# Fitting a helical minibinder to NusB, one mutant at a time

This site on NusB, a transcription antitermination protein from Mycoplasmatota, posed a problem of mixed chemistry. Aromatic and aliphatic side chains lay among charged ones, across both helices and loops. A binder had to cover the greasy surfaces while leaving each charge either a partner or access to water.

The target sequence: MTQTTNKKYPFSKRRIHRMELVSLIYTYELFDSKINTNEIFASYNLSSEQITILEAIEKKYEILQKLIINFIGQNWTWTRILPLIRSILLLGTWELLITDNKIVIDEMVSMTKDYTLENDNEYKFVNAVLDKINQFYEDENLKAYKKTIKNPKTLKEV

The starting design, a 66-residue minibinder of three helices: MSARREEIIRRARQILMRHYQAALEQFVEAYENGPGDEDAREEYVRQSNAIFADPEYLALVDELRQ

Predicted complex (target, then binder):
């Protein structure tokens, strides 16, 4: 009798890595502590991509935080955002600079659903904030492109 | 005092991360080998919330309040 019950649905490795990053960031946000990558790297085995992302978030934390605050609405403050949601937003805000926006937003919303129940509005909040941040990035890229066209000399070097 | 507080927080983070790594491992197994995504997600939420009943974690948080 053949056994056919082992139907495998592989879990995404990139998703595992993102969930690990969210958890790490969350352990600092929960205590209102500054992310400390030296402490993290001494304690955990991370991929080179995960290391690069955490270093960027540590370095750019204040800018990322200000962007998120700008788009969370008038009745919200940083401290009112659940620490886990802050962590997802920090990661998503950074990843929107380096990864396709649909992929990033889908992943952050899906992770939010994994951390919350289906009747929770948390994933809708994450979606709305990241969508606004993505629109801001697209607008800034358009401004930079227009500058390049007006100043052809800037096409020469990075 | 500041050094003691930082040590307590560092230990609390280690307990949290150990818990979340274990919960993630079980989530991946339930997703890959279980009957459906909804059941795996419900179990992940339950295990993720269990840290707030962990006696070692609670003792550390109580010490921070002093």

None of these binders was made or assayed, so every structure and outcome here is a prediction. Each mutant was built from, and compared with, the working design, meaning the best one up to that point.

## 1. R13Y+E32L

Both positions lay in the binder's first helix. R13 rested against target T27, Y28 and F31, hydrogen-bonded to S33 and formed a salt bridge with E39. Binder E32 touched target P10 and F11 and hydrogen-bonded to the F11 backbone.

Here is what the pair did to this binder: it sharply lowered predicted affinity. No reliable binding arrangement emerged. Losing polar partnerships may have been responsible, but the two substitutions could not be judged separately.

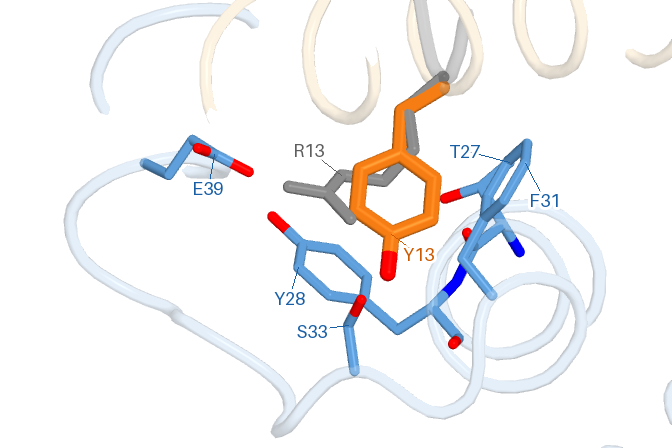
R13Y, overlaid on the earlier design's pose, with the old side chain gray, the new one orange and target T27, Y28, F31, S33 and E39 blue. The close-ups each come from a single predicted structure, whose polar contacts are dashed; the discussion ignores those that don't recur across predictions.

## 2. L16T

Binder L16, in the first helix, nestled against target T27, L30 and F31. The predicted interface with L16T was far worse than that of the working design.

The mutant could not be placed with confidence. Threonine is smaller, more polar and less suited to a helix than leucine, so it probably weakened the hydrophobic packing, the helix or both.

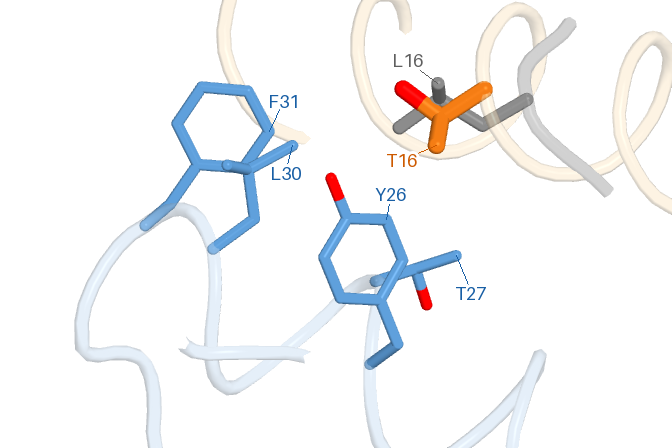
L16T beside target Y26, T27, L30 and F31.

## 3. R41K

From the second helix, binder R41 touched target K113 and D114, forming a salt bridge with the latter. Carrying R41K, the binder was predicted to interact more weakly than the working design did.

Lysine still touched D114 but lost the bridge, while binder D37 gained one with target K8. Positive charge alone seemed insufficient, perhaps because arginine's longer reach and forked tip met the carboxylate better.

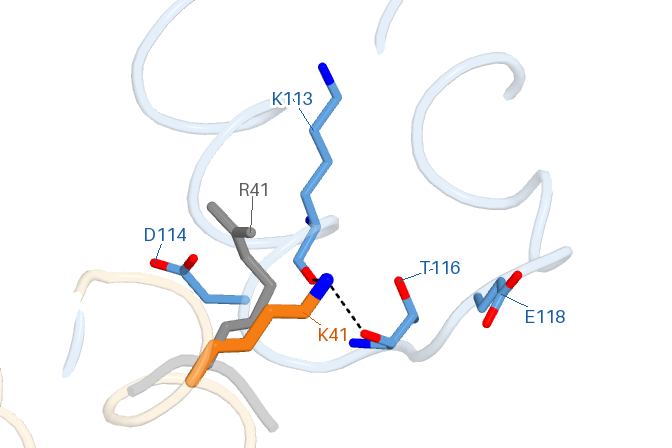
R41K near target K113, D114, T116 and E118.

## 4. V28H

Binder V28, in the first helix, sat against target F11 and I16. V28H lowered predicted affinity by a large margin.

Histidine kept I16 but lost F11. Elsewhere, gains included a hydrogen bond from binder Q21 to target E20, while binder L16 and E32 lost target F31 and P10, respectively. The bulkier, polar ring apparently shifted the fit along the helix.

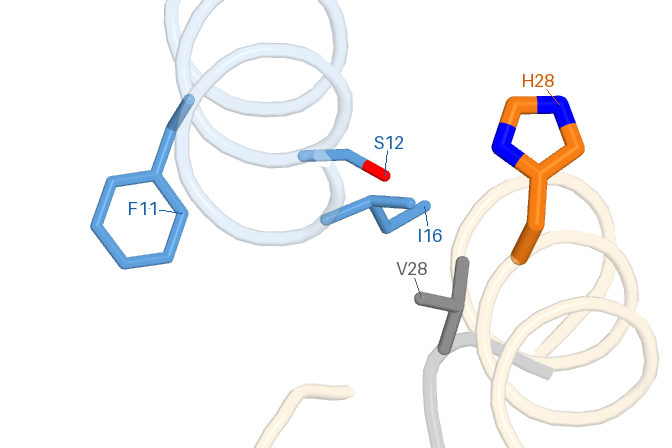
V28H with target F11, S12 and I16.

## 5. V28I

V28I added one carbon to the same valine facing target F11 and I16. The modelled interface was worse than that of the working design.

Isoleucine retained both neighbours, and binder F52 gained contact with target Y26, so the contacts did not explain the decline. Together with the histidine result, it suggested little room for anything larger than valine.

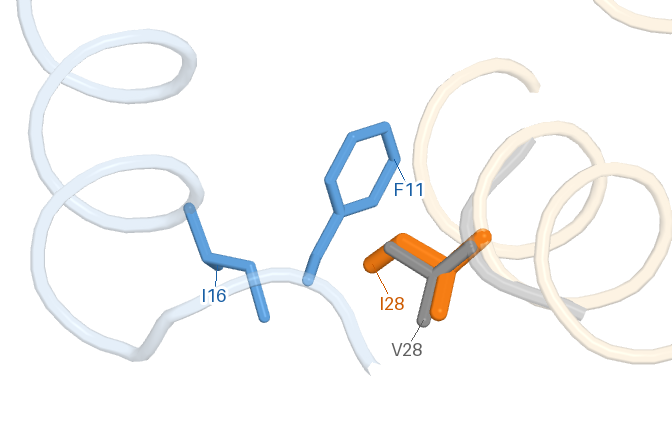
V28I next to target F11 and I16.

## 6. M17V+F52L

Binder M17, in the first helix, lay against target S23, L24 and Y44, while binder F52, in the second, only grazed target Y26. Carrying both substitutions, the binder had a far weaker predicted interaction than the working design.

No dependable pose was found. Short, branched valine may have lacked methionine's flexible reach, although F52L could also have contributed.

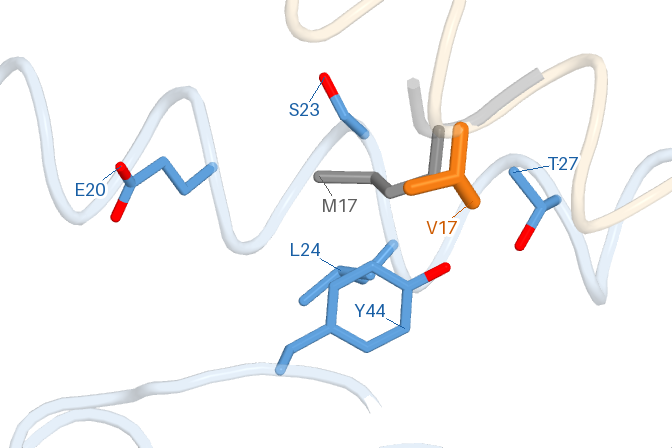
M17V among target E20, S23, L24, T27 and Y44.

## 7. I9K+Q14A

In the binder's first helix, I9 touched target F31 and Q14 just brushed target Y44. Together the substitutions raised predicted affinity, and both were carried forward in a new working design.

K9 still met F31, and A14 remained at the fringe of Y44. Binder Q21 and R41 gained contacts with target Y44 and L117, respectively. Lysine's hydrocarbon stem can cover a ring while its charge stays in water, and alanine favors helices. Either effect might have helped, but neither was isolated.

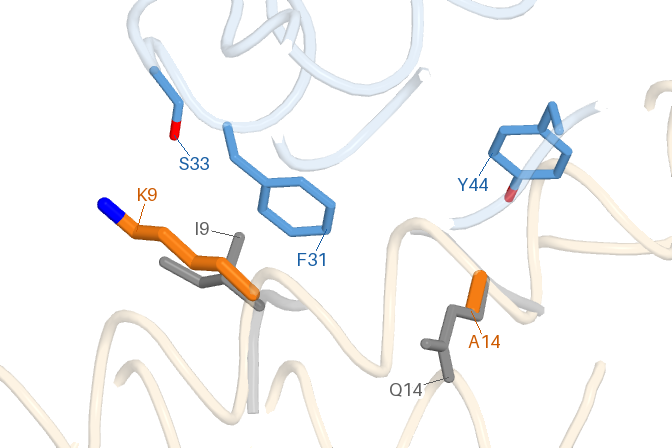
I9K+Q14A with target F31, S33 and Y44.

## 8. R13K+E32R

Binder R13 still touched target T27, Y28 and F31 and paired with E39, while binder E32 met target P10 and F11. The computed interface for R13K+E32R fell far below that of the working design.

The binder's placement became uncertain. Lysine may have been a poor stand-in for arginine's flat tip, but the simultaneous charge reversal at position 32 obscured the cause.

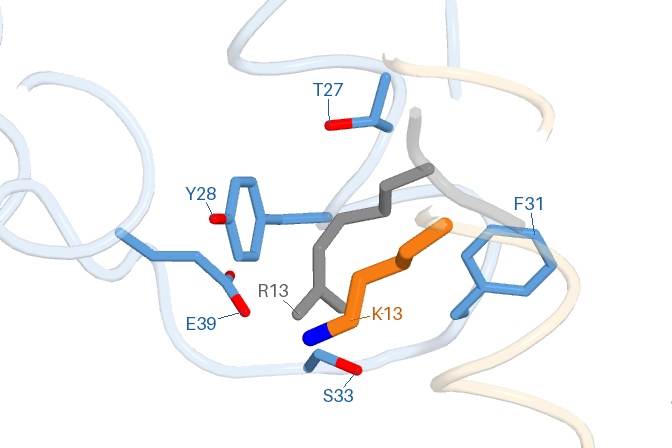
R13K facing target T27, Y28, F31, S33 and E39.

## 9. E32R+D37S

Binder E32 lay against target P10 and F11 and accepted a hydrogen bond from the F11 backbone. D37, in the binder's second helix, had no consistent partner. With E32R+D37S, the predicted interaction was far weaker than that of the working design.

Neither new residue engaged the target steadily, and binder E42 lost target L117. Arginine might have been repelled by the target's lysine- and arginine-rich N-terminal stretch, and removing D37 shifted the charge in the same direction.

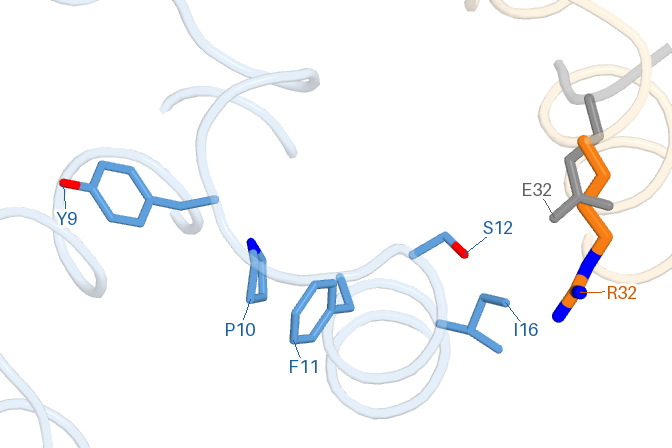
E32R alongside target Y9, P10, F11, S12 and I16.

## 10. F27L

Binder F27, in the first helix, spanned target F11, M19 and D114. Here is what F27L did: it lowered predicted affinity.

Leucine reached F11 and M19 but not D114. Binder V28 and E32 lost contacts with the target loop bearing P10 and F11, while binder Q21 and L24 gained others on the adjacent target helix. The broad ring probably seated this region better.

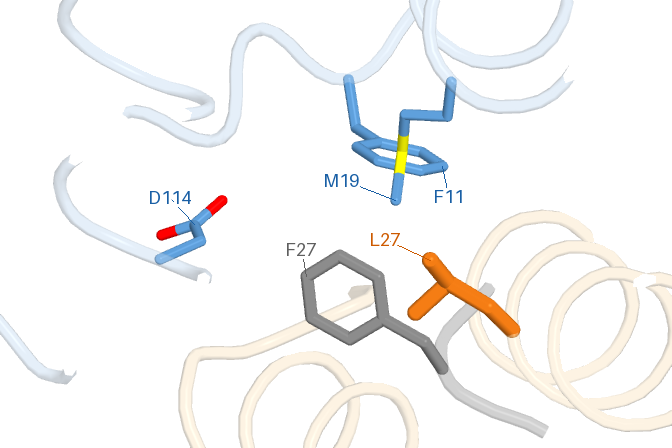
F27L with target F11, M19 and D114.

## 11. R41Q+V61L

Binder R41 formed its salt bridge with target D114 and touched L117. V61, in the binder's third helix, scarcely reached target F31. The predicted interface for the pair was worse than that of the working design.

Q41 touched only D114, without a bridge, and binder E42 lost target L117, although L61 now rested on F31. The echo of R41K made the missing salt bridge a plausible cause, while the effect of V61L stayed unknown.

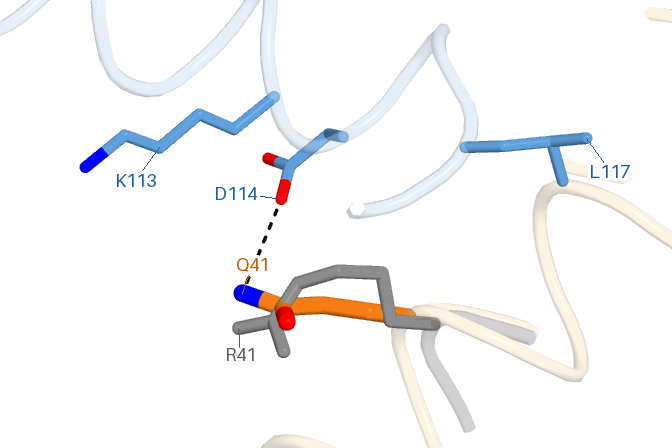
R41Q near target K113, D114 and L117.

## 12. Y57Q

Binder Y57, in the third helix, leaned on target F31. Carrying Y57Q, the binder was expected to hold the target far more weakly than the working design did.

Glutamine hardly reached F31, though binder K9 gained a hydrogen bond to that residue's backbone. The tyrosine ring likely supplied hydrophobic cover that a slender polar side chain could not replace.

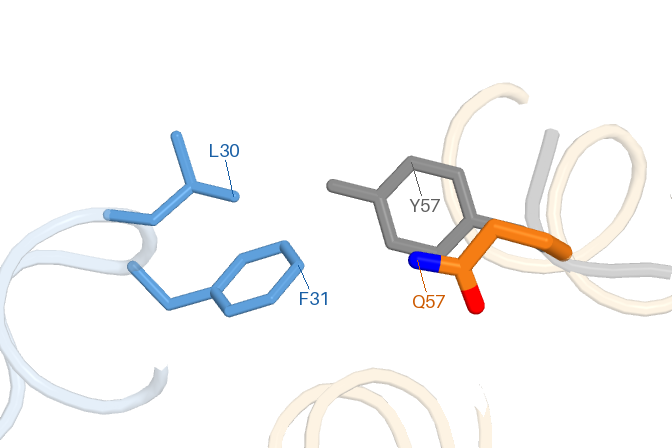
Y57Q beside target L30 and F31.

## 13. R13V

R13V replaced the binder arginine that lay across target T27, Y28 and F31 and paired with E39. It greatly reduced predicted affinity.

No trustworthy pose remained. Unlike the earlier pairs, this mutant isolated position 13. Failures involving tyrosine, lysine and valine were consistent with a need for arginine's combination of length, flat surface and charge.

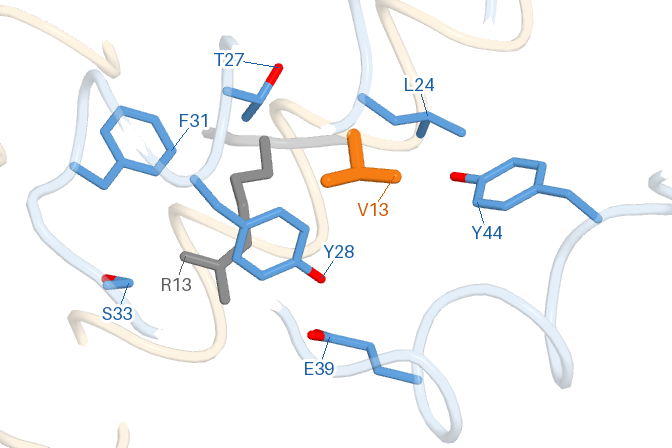
R13V amid target residues including T27, Y28, F31 and E39.

## 14. S48R

Binder S48, in the second helix, made no lasting contact with the target. The predicted interface with S48R was better than that of the working design, so it was carried forward alongside I9K+Q14A.

Arginine reached target Y115, while binder M17 lost a contact with target T27. The long side chain probably closed a gap that serine could not, perhaps aided by the attraction between a cation and an aromatic ring.

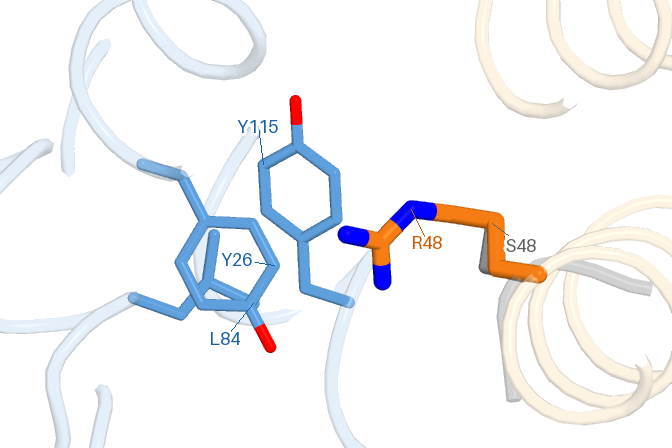
S48R with target Y26, L84 and Y115.

## 15. Y31L

Binder Y31, late in the first helix, touched target F11. Carrying Y31L, the binder formed a predicted interaction that roughly matched that of the working design, and the substitution was not kept.

Leucine also touched F11. Binder E32 lost its packing and hydrogen bond there, while binder F52 gained target L30. An aromatic ring seemed optional at position 31.

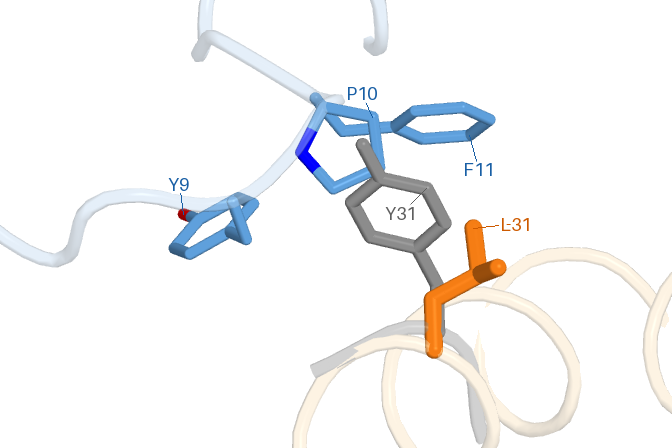
Y31L next to target Y9, P10 and F11.

## 16. M17R+Y31R

Binder M17 rested on target S23, L24 and Y44, and binder Y31 on target F11. Here is what the two arginines did: they cut predicted affinity steeply.

R17 kept L24 and Y44 but lost S23. R31 retained F11 and hydrogen-bonded to the backbone of target Y9, while binder E32 again let go of F11. Placing a charge against target L24 might have been costly, but this pair alone could not establish that.

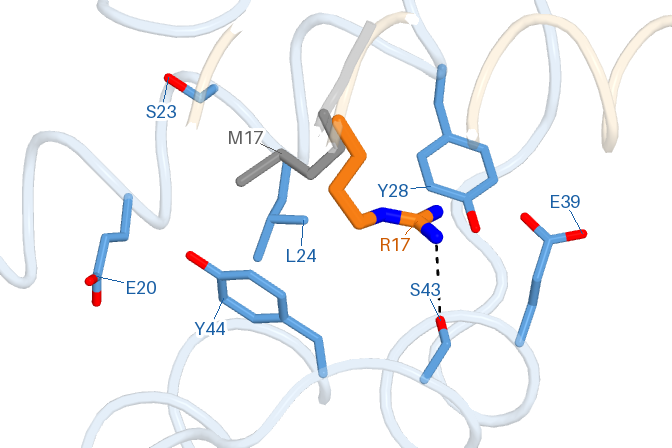
M17R among target residues including S23, L24 and Y44.

## 17. Y31R+Q47S

Binder Y31 touched target F11, whereas Q47, in the binder's second helix, had no regular partner. The computed interface for Y31R+Q47S was about equal to that of the working design, which stayed unchanged.

R31 again met target F11 and the Y9 backbone, and S47 remained unengaged. The backbone of binder P35 gained a hydrogen bond to target K8, while binder E32 lost F11. Unless Q47S masked a penalty, Y31R was tolerated, pointing to M17R as the main liability in the previous mutant.

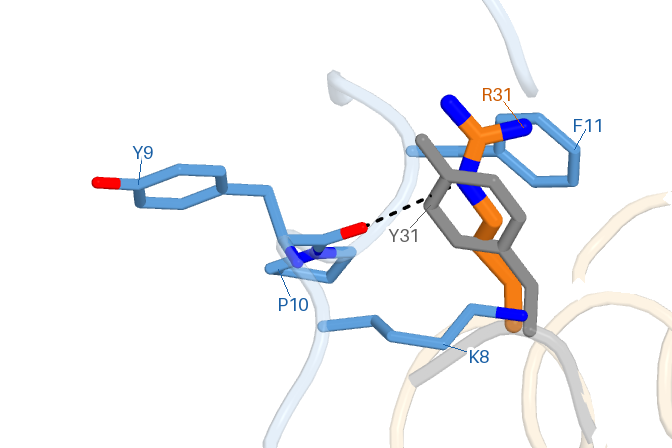
Y31R beside target K8, Y9, P10 and F11.

## What the predictions favored

The best design overall carried I9K+Q14A+S48R, and its confidently modelled interface ranked far above that of the start.

Its sequence: MSARREEIKRRARAILMRHYQAALEQFVEAYENGPGDEDAREEYVRQRNAIFADPEYLALVDELRQ

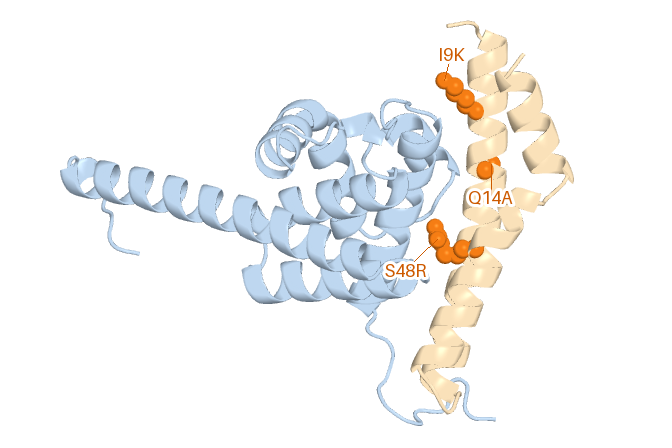
The whole final complex, with the target pale blue, the binder pale orange and the side chains of I9K+Q14A+S48R as orange spheres.

Around target F31, the predictions favored hydrophobic cover from binder L16 and Y57, together with an arginine at 13 that also paired with target E39. Farther along the first helix, they favored flexible, uncharged M17 against target L24 and Y44, then broad F27 and compact V28 against target F11. On the second helix they preferred arginines, at 41 for target D114 and at 48 for target Y115.

Binder position 31 was permissive, and lysine at 9 with alanine at 14 helped as a pair. Keeping binder E32 and D37 acidic looked prudent: D37 paired with target K8 in the final model, although E32's hydrogen bond appeared dispensable. The predictions argued against replacing the binder's arginines at 13 or 41, putting polar side chains at 16 or 57, shrinking 27, enlarging 28 and, less certainly, adding positive charge at 17 or 32.